# Tuning a nanobody against a Paenibacillus carrier domain-containing protein

The target was a carrier domain-containing protein from Paenibacillus, possibly a single domain of it: MNKFELVQSIISKIMNVPVEKVTLESVKSDFEHWDSLNQLNLVMELEAIFNVSIPIDEIANIDSVESILHILNSIHN

The starting binder was a 122-residue nanobody: AVQLQASGGGFVQPGGSLRLSCAASGFTFSSYGMGWFRQAPGKEREFVSYINWDGTRTYYEDSVKGRFTISRDNSKNTVYLQMNSLRAEDTATYYCAAIVRNVYAIGLTFYWGQGTQVTVSS

The predicted pose of the binder on its target:
């Protein structure tokens, strides 16, 4: 699976929405359940699945699928 | 058995400060992330703050960011919440929890402690 497909799957499970509702254009406000607790859950799952440590300054910038992919790409560079 | 006891609550005027403590026993405290949660009457328990096992990562609910500071002392098996610039909406029972990823599914598992009451009123 590519990075988008993995991120899509994680968000679908955490936010309790069908996977097809998670697109490259999806933002935090599109999801009823994207609160601060699920933000923590999302970060912990991203770190575990991608085997990364996301810098604390970047965690605050997580507000969309695009922002997540940008952060993941920048860490792997 | 996991035991967590929050303390340090009380009555305070708006703009005041309190420091909560949560003493832990029955598990390897230094291996777990810890969180603070709160529950006002008639409302669901809500997330306040999280600190990872070695204290290098912290998270805050937006409404408390800049006012509350989570910290931990692994030599004392204790997590703390420094609450500054308190507001009436901060009134709640505050709970600490050990937080881990769910082993069987995407999600978090919580080990809850006993709470301490914080009341912010003029």
């Amino acid at each position: 699976m590519n990075k988008f497909e993995l991120v899509q799957s994680i968000i679908s499970k955490i936010m309790n929405v069908p996977v097809e509702k998670v697109t490259l254009e999806s933002v935090k406000s599109d999801f009823e359940h994207w609160d601060s607790l699920n933000q923590l859950n999302l970060v912990m799952e991203l770190e575990a699945i991608f085997n990364v440590s996301i810098p604390i300054d970047e965690i605050a910038n997580i507000d969309s699928v695009e922002s997540i992919l940008h952060i993941l790409n920048s860490i792997h560079n | 058995a996991v035991q967590l006891q929050a303390s340090g609550g009380g009555f305070v005027q708006p703009g005041g400060s309190l420091r909560l403590s949560c003493a832990a026993s029955g598990f390897t405290f230094s291996s777990y992330g810890m969180g603070w949660f709160r529950q006002a009457p008639g409302k669901e328990r809500e997330f306040v703050s999280y600190i990872n096992w070695d204290g290098t990562r912290t998270y805050y609910e937006d409404s408390v960011k800049g006012r509350f500071t989570i910290s931990r002392d692994n030599s004392k098996n204790t997590v703390y919440l420094q609450m500054n610039s308190l507001r009436a909406e901060d009134t709640a029972t505050y709970y600490c929890a050990a937080i881990v990823r769910n082993v069987y599914a995407i999600g978090l598992t919580f080990y809850w402690g006993q709470g301490t009451q914080v009341t912010v009123s003029s």

The site was mostly helical. On the target, Leu37, Leu40 and Met44 formed a hydrophobic surface alongside polar Ser36, Gln39 and Asn41 and acidic Glu45 and Glu47. The nanobody's CDR2 loop reached toward target Ile54, Ile56 and Ile59, while CDR3 reached toward target Lys13 and Ile14.

Numbering is sequential along each chain and follows no antibody scheme, and every substitution was in the binder. All structures and effects on binding described here were predicted by computer, not measured in a laboratory.

## 1. p.Arg57Gln and p.Phe110Tyr

For the variant combining p.Arg57Gln and p.Phe110Tyr, the predicted strength of binding grew. In CDR2, Arg57 had formed a salt bridge with target Glu47. Gln57 made a hydrogen bond there instead, kept the bond to the backbone of target Ile54, and rested against target Ile56 and Ile59.

In CDR3, Tyr110 only grazed target Leu37, where Phe110 had packed. Binder Tyr60 also gained a backbone hydrogen bond to target Ser36. Both substitutions were carried forward, though neither could be credited alone.

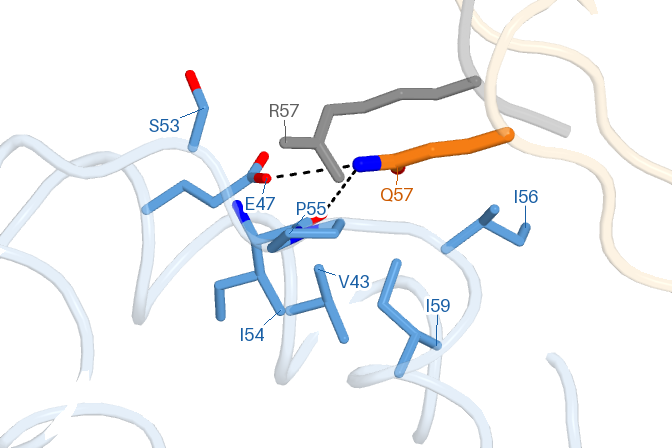
Close-up of p.Arg57Gln, with the old side chain gray, the new one orange, and target residues including Glu47, Ile54, Ile56 and Ile59 blue. The close-ups each come from a single predicted structure, whose polar contacts are dashed; some don't hold up in repeat predictions, and the text doesn't count them.

## 2. p.Ile106Gly

After p.Ile106Gly, the binder showed a large loss in predicted affinity relative to the best design so far. Ile106 in CDR3 had nestled against target Ile10, Lys13, Ile14 and Glu45. The variant could not be placed reliably, but glycine presumably gave up that packing and made the loop more flexible.

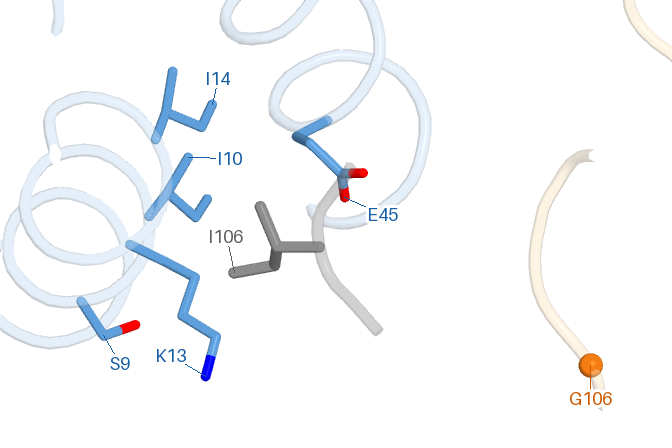
The p.Ile106Gly variant laid onto the earlier pose, near target Ile10, Lys13, Ile14 and Glu45.

## 3. p.Gln57Glu

Compared with the best design so far, p.Gln57Glu produced much looser modelled binding. Gln57 had hydrogen-bonded to target Glu47 and the Ile54 backbone, whereas the variant had no dependable pose. Glutamate has nearly the same shape, but its charged form cannot donate hydrogen bonds and probably repelled Glu47.

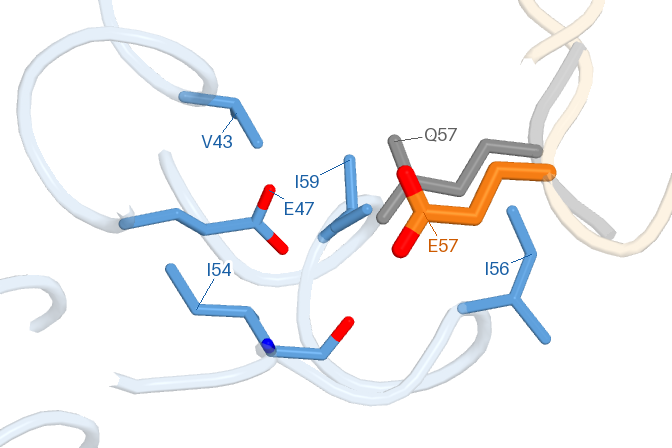
Close-up of p.Gln57Glu with target Glu47, Ile54, Ile56 and Ile59.

## 4. p.Leu108Ala

The p.Leu108Ala variant's predicted affinity decreased sharply. Leu108 in CDR3 had lain against target Asn41 and Met44. Alanine's methyl group was probably too short to reach them, although the new arrangement remained uncertain.

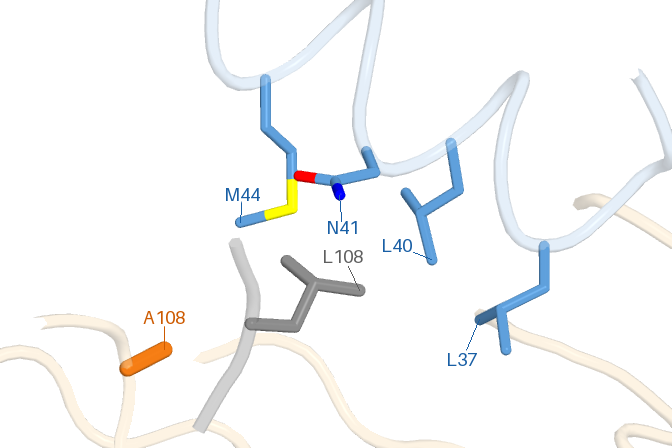
The p.Leu108Ala variant overlaid on the earlier pose, with target Leu37, Leu40, Asn41 and Met44.

## 5. p.Tyr59Ile and p.Ile106Lys

Under p.Tyr59Ile and p.Ile106Lys together, computed binding was far worse. Tyr59 in CDR2 had contacted target Gln39, Leu40 and Ile59, while binder Ile106 had covered the patch around target Ile10 and Ile14. Lysine would bring a positive charge to that greasy patch, close to target Lys13. With no trustworthy pose and two substitutions, however, this variant alone could not identify the cause.

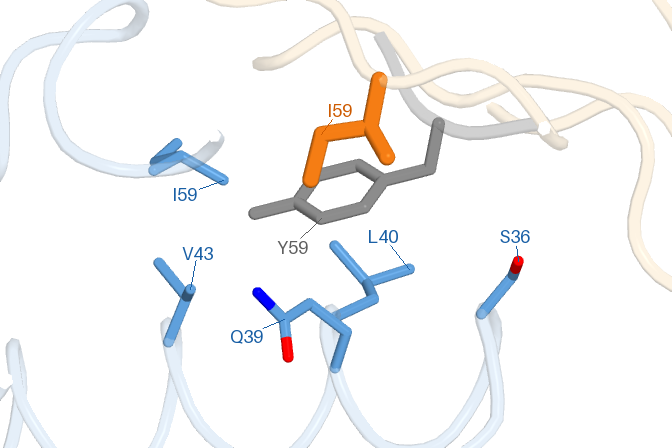
Close-up of p.Tyr59Ile with target Gln39, Leu40 and Ile59.

## 6. p.Ile99Phe

The binder carrying p.Ile99Phe was predicted to fall far short of the best design so far. Ile99 in CDR3 had only brushed target Met44, so lost contact hardly explained the result. No convincing complex emerged, and the rigid ring may simply have been too bulky.

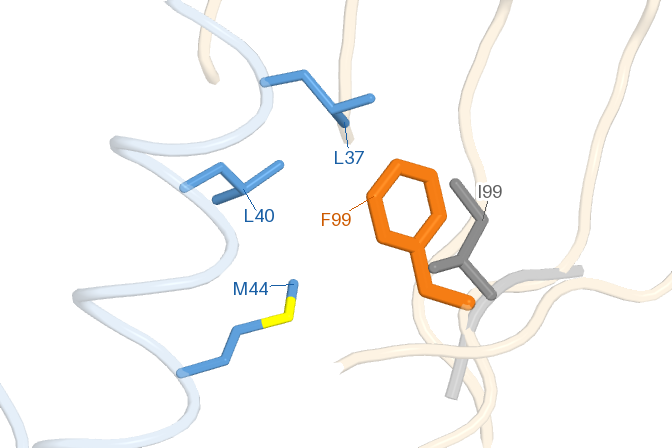
Close-up of p.Ile99Phe with target Leu37, Leu40 and Met44.

## 7. p.Tyr59Ile

With p.Tyr59Ile alone, the predicted strength of binding grew. The new isoleucine kept tyrosine's contacts with target Leu40 and Ile59, but not Gln39. Binder Ile99 and Leu108 now also met target Leu40, although Leu108 lost touch with target Met44. The more compact side chain may have let both loops settle around Leu40.

This substitution was kept. It also pointed to p.Ile106Lys as the damaging half of variant 5.

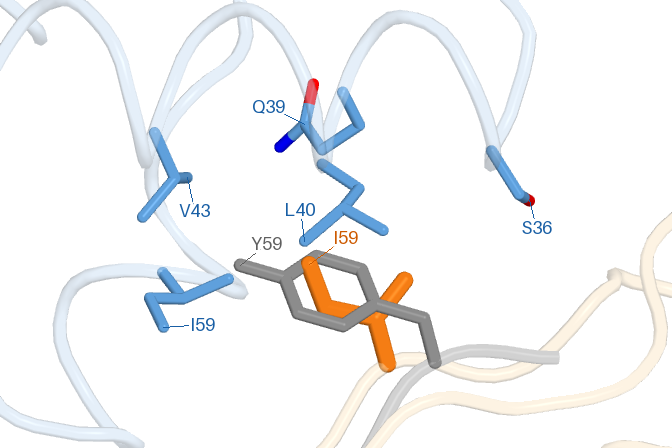
Close-up of p.Tyr59Ile among target Ser36, Gln39, Leu40, Val43 and Ile59.

## 8. p.Thr58Trp

After p.Thr58Trp, the binder showed a gain in predicted affinity over the best design so far. Thr58 in CDR2 had scarcely reached target Ile56, whereas tryptophan packed against it. Binder Ile59 also picked up contact with target Gln39. The broad indole ring probably helped by covering hydrophobic surface that threonine left exposed. Trp58 was carried forward with Gln57, Ile59 and Tyr110.

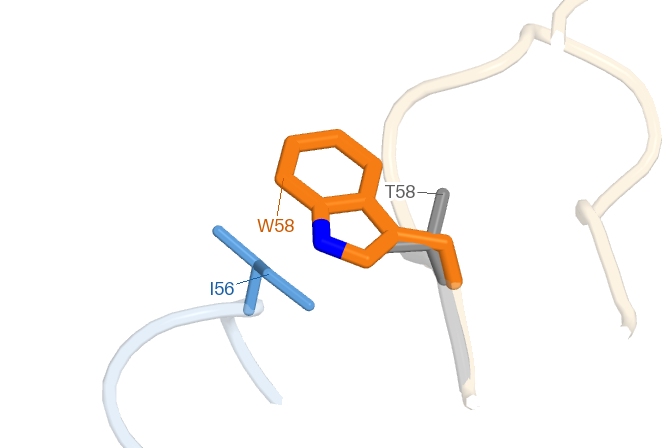
Close-up of p.Thr58Trp beside target Ile56.

## 9. p.Gln57Tyr

Compared with the best design so far, p.Gln57Tyr produced much looser predicted binding. Tyrosine leaned on target Ile56 and Ile59 but lacked glutamine's hydrogen bonds to target Glu47 and Ile54. Elsewhere, binder Ile59 lost target Gln39, and binder Gly107 gained a backbone hydrogen bond to target Glu45. The new contacts apparently could not replace the amide's polar ones.

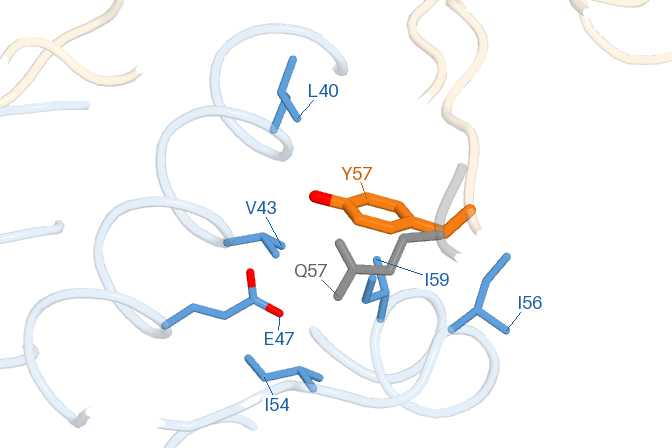
Close-up of p.Gln57Tyr with target Glu47, Ile54, Ile56 and Ile59.

## 10. p.Ile59Val and p.Arg101Trp

With p.Ile59Val and p.Arg101Trp, computed affinity decreased steeply. Binder Ile59 had touched target Ser36, Gln39, Leu40 and Ile59. Arg101 in CDR3 had stretched along target Met44, Glu45 and Ala48, forming a salt bridge with Glu45. Valine shortened one side chain and tryptophan removed the other's charge. Either could have mattered, and the pose was too uncertain to interpret.

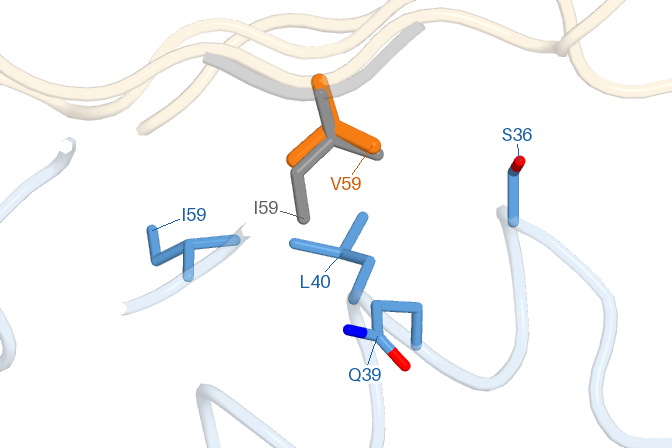
The p.Ile59Val substitution, with the variant laid onto the earlier pose, near target Ser36, Gln39, Leu40 and Ile59.

## 11. p.Ile59Leu

Under p.Ile59Leu, modelled binding was far worse. Leucine retained contact with target Gln39 and Leu40 but lost target Ser36 and Ile59. Leucine and isoleucine have the same atoms and differ in where they branch, so this position appeared to depend on shape as well as hydrophobicity.

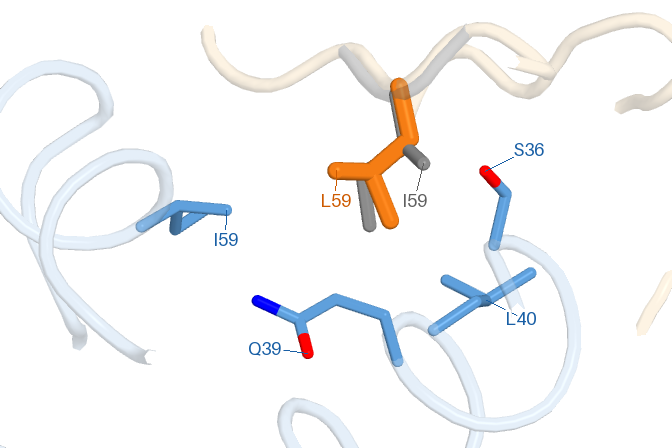
Close-up of p.Ile59Leu with target Ser36, Gln39, Leu40 and Ile59.

## 12. p.Tyr110Leu

The binder carrying p.Tyr110Leu underperformed the best design so far in predicted binding. Tyr110 had only skimmed target Leu37, and leucine made no consistent contact with the target. So small a difference did not readily explain the loss, though an aromatic ring here may have supported the shape of CDR3.

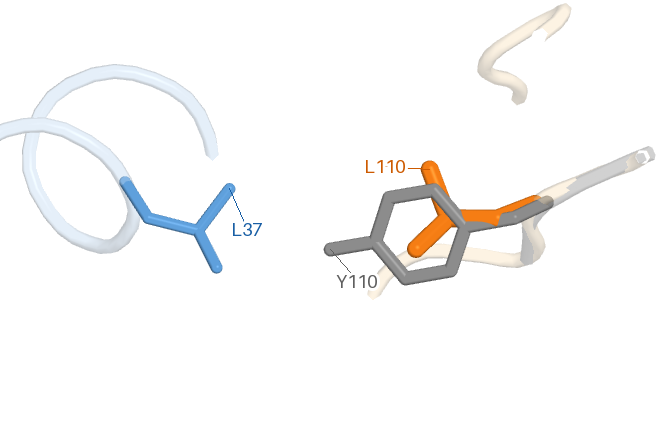
Close-up of p.Tyr110Leu beside target Leu37.

## 13. p.Gln57Asn and p.Ile59Thr

For the variant with p.Gln57Asn and p.Ile59Thr, the predicted strength of binding shrank greatly. The shorter Asn57 contacted target Ile56 and hydrogen-bonded to its backbone, giving up glutamine's bonds to target Glu47 and Ile54. Of isoleucine's partners, the small, polar Thr59 kept only target Ser36.

The losses spread: binder Ile99 and Leu108 came away from target Leu40, and the nanobody's framework Phe37 from target Leu37. The two substitutions' shares could not be separated.

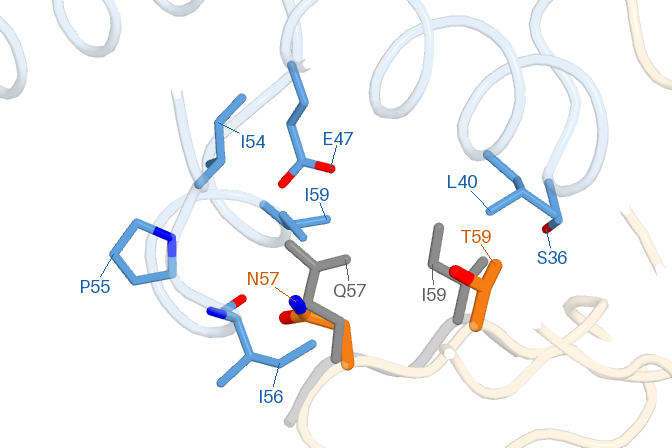
Close-up of p.Gln57Asn and p.Ile59Thr with target Ser36, Leu40, Glu47, Ile54 and Ile56.

## 14. p.Tyr110Asp

After p.Tyr110Asp, the binder showed a large loss in expected affinity. Tyrosine's faint contact with target Leu37 offered little explanation, and the variant had no reliable placement. Aspartate may have fared so poorly because it both removed the ring and put a charge near a hydrophobic residue.

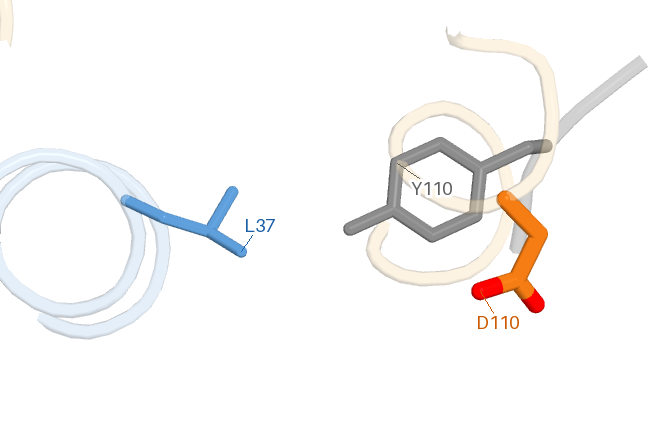
Close-up of p.Tyr110Asp beside target Leu37.

## 15. p.Ile59Val

On its own, p.Ile59Val produced much looser predicted binding than the best design so far. Valine still met target Ser36 and Leu40 but no longer reached target Gln39 or Ile59, and binder Ile99 lost its contact with Leu40. Valine branches like isoleucine but is a carbon shorter, suggesting that reach mattered too. This substitution could have accounted for variant 10, leaving the effect of p.Arg101Trp unknown.

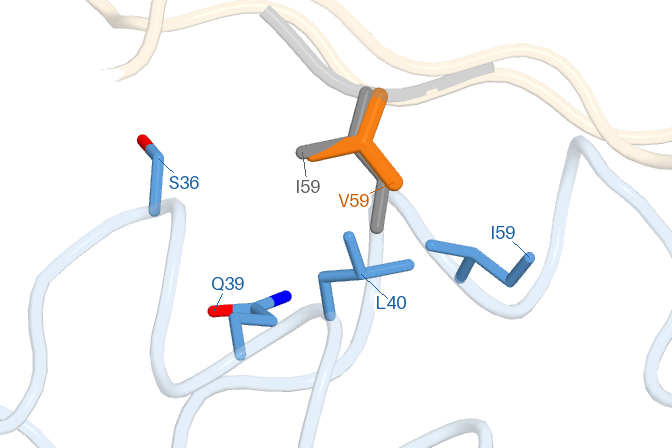
Close-up of p.Ile59Val with target Ser36, Gln39, Leu40 and Ile59.

## 16. p.Tyr50Arg and p.Arg101Lys

With p.Tyr50Arg and p.Arg101Lys, modelled affinity decreased greatly. Tyr50 in CDR2 had rested on target Leu40, an unpromising neighbour for a charged arginine. Lys101 kept the charge that had paired with target Glu45, but had less reach and hydrogen-bonding capacity than arginine. The complex was not confidently modelled, and neither substitution could be singled out.

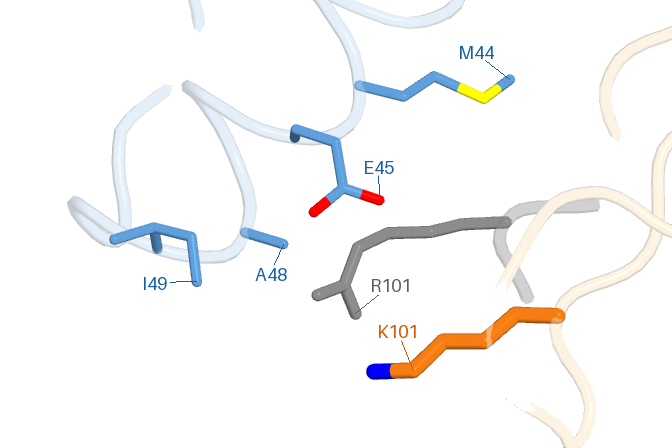
The p.Arg101Lys substitution, with the variant overlaid on the earlier pose, near target Met44, Glu45 and Ala48.

## 17. p.Gly107Gln

Under p.Gly107Gln, predicted binding was far worse. Gly107 in CDR3 had made only glancing contact with target Asn41 and Glu45, and the variant's pose was unresolved, so contacts gave no clear answer. Glycine fits tight spaces and allows unusual backbone angles, and the loop may have needed either property.

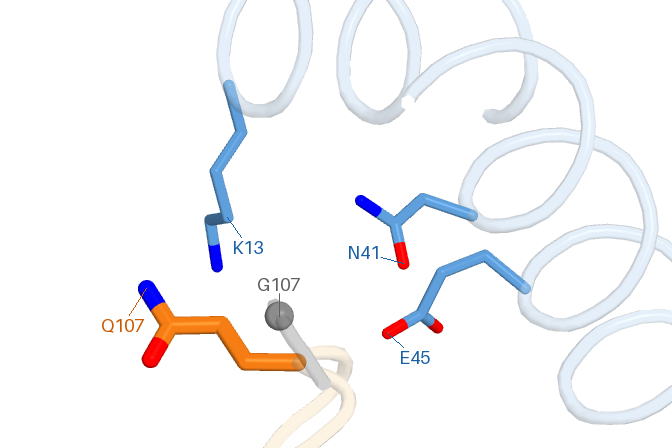
Close-up of p.Gly107Gln with target Lys13, Asn41 and Glu45.

## 18. p.Arg101Tyr

The binder carrying p.Arg101Tyr trailed far behind the best design so far in computed binding. Arg101 had combined packing along target Met44 and Ala48 with a salt bridge to target Glu45. No firm pose was available, but a neutral tyrosine could not supply that charge pairing, which probably contributed to the loss.

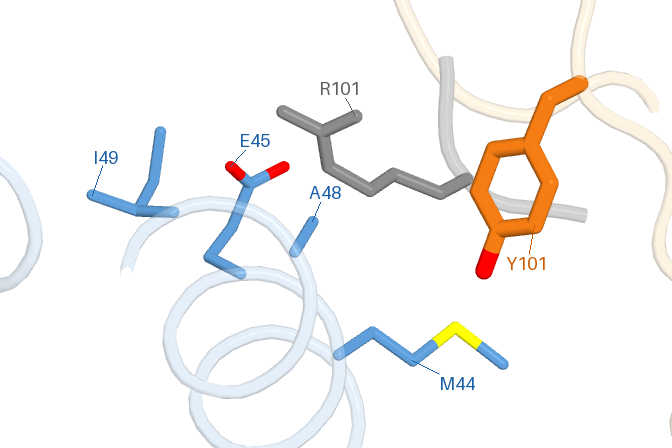
The p.Arg101Tyr variant laid onto the earlier pose, with target Met44, Glu45, Ala48 and Ile49.

## 19. p.Leu108Ala

For p.Leu108Ala, now in a binder carrying Trp58 and Ile59, the predicted strength of binding shrank drastically. Leu108 had sat against target Leu40, Asn41 and Met44. As in variant 4, the alanine version could not be placed with confidence, suggesting that the CDR2 gains did not make this CDR3 packing dispensable.

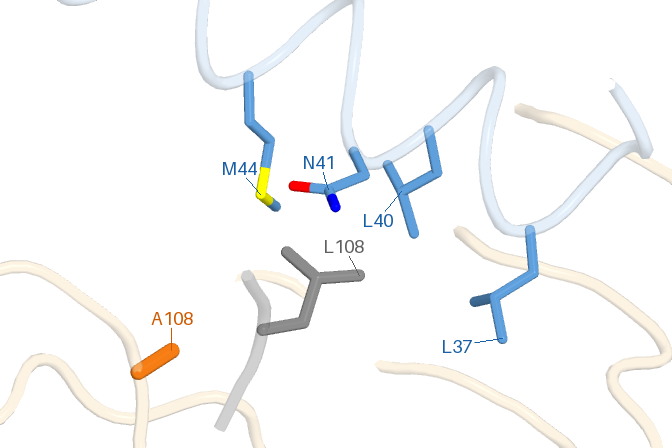
The p.Leu108Ala variant superimposed on the earlier pose, near target Leu40, Asn41 and Met44.

## The best design and what this target wants

The best design overall was variant 8, carrying p.Arg57Gln, p.Thr58Trp, p.Tyr59Ile and p.Phe110Tyr. It was predicted to bind far better than the starting nanobody, with a confidently modelled interface.

Its sequence was: AVQLQASGGGFVQPGGSLRLSCAASGFTFSSYGMGWFRQAPGKEREFVSYINWDGTQWIYEDSVKGRFTISRDNSKNTVYLQMNSLRAEDTATYYCAAIVRNVYAIGLTYYWGQGTQVTVSS

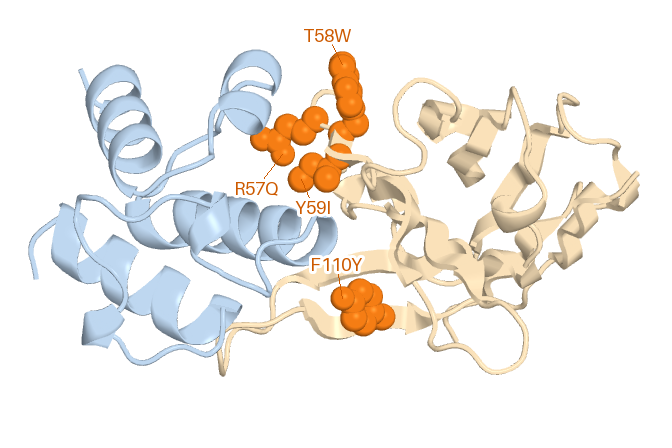
The whole final complex, with the target pale blue, the binder pale orange, and the side chains that differ from the start as orange spheres.

The predictions favored closely fitted hydrophobic side chains around target Leu40, supplied by binder Tyr50, Ile59, Ile99 and Leu108, with framework Phe37 and Phe47 covering target Leu37. At binder position 59, isoleucine did better than tyrosine, leucine or valine. Further out, they favored a broad ring at binder position 58 against target Ile56, and isoleucine at 106 against target Ile10 and Ile14.

The preferred polar partners were specific: neutral Gln57 for target Glu47 and the Ile54 backbone, and positive Arg101 for target Glu45. Binder Gly107 and an aromatic residue at 110 also appeared worth keeping despite their sparse contacts.

In the binder, the predictions argued against acids at 57 or 110, lysine at 106, aromatic rings at 57, 99 or 101, and trimming the side chains at 106 or 108. They favored covering more of the target's hydrophobic surface while keeping the polar partners of its Glu45 and Glu47 in place.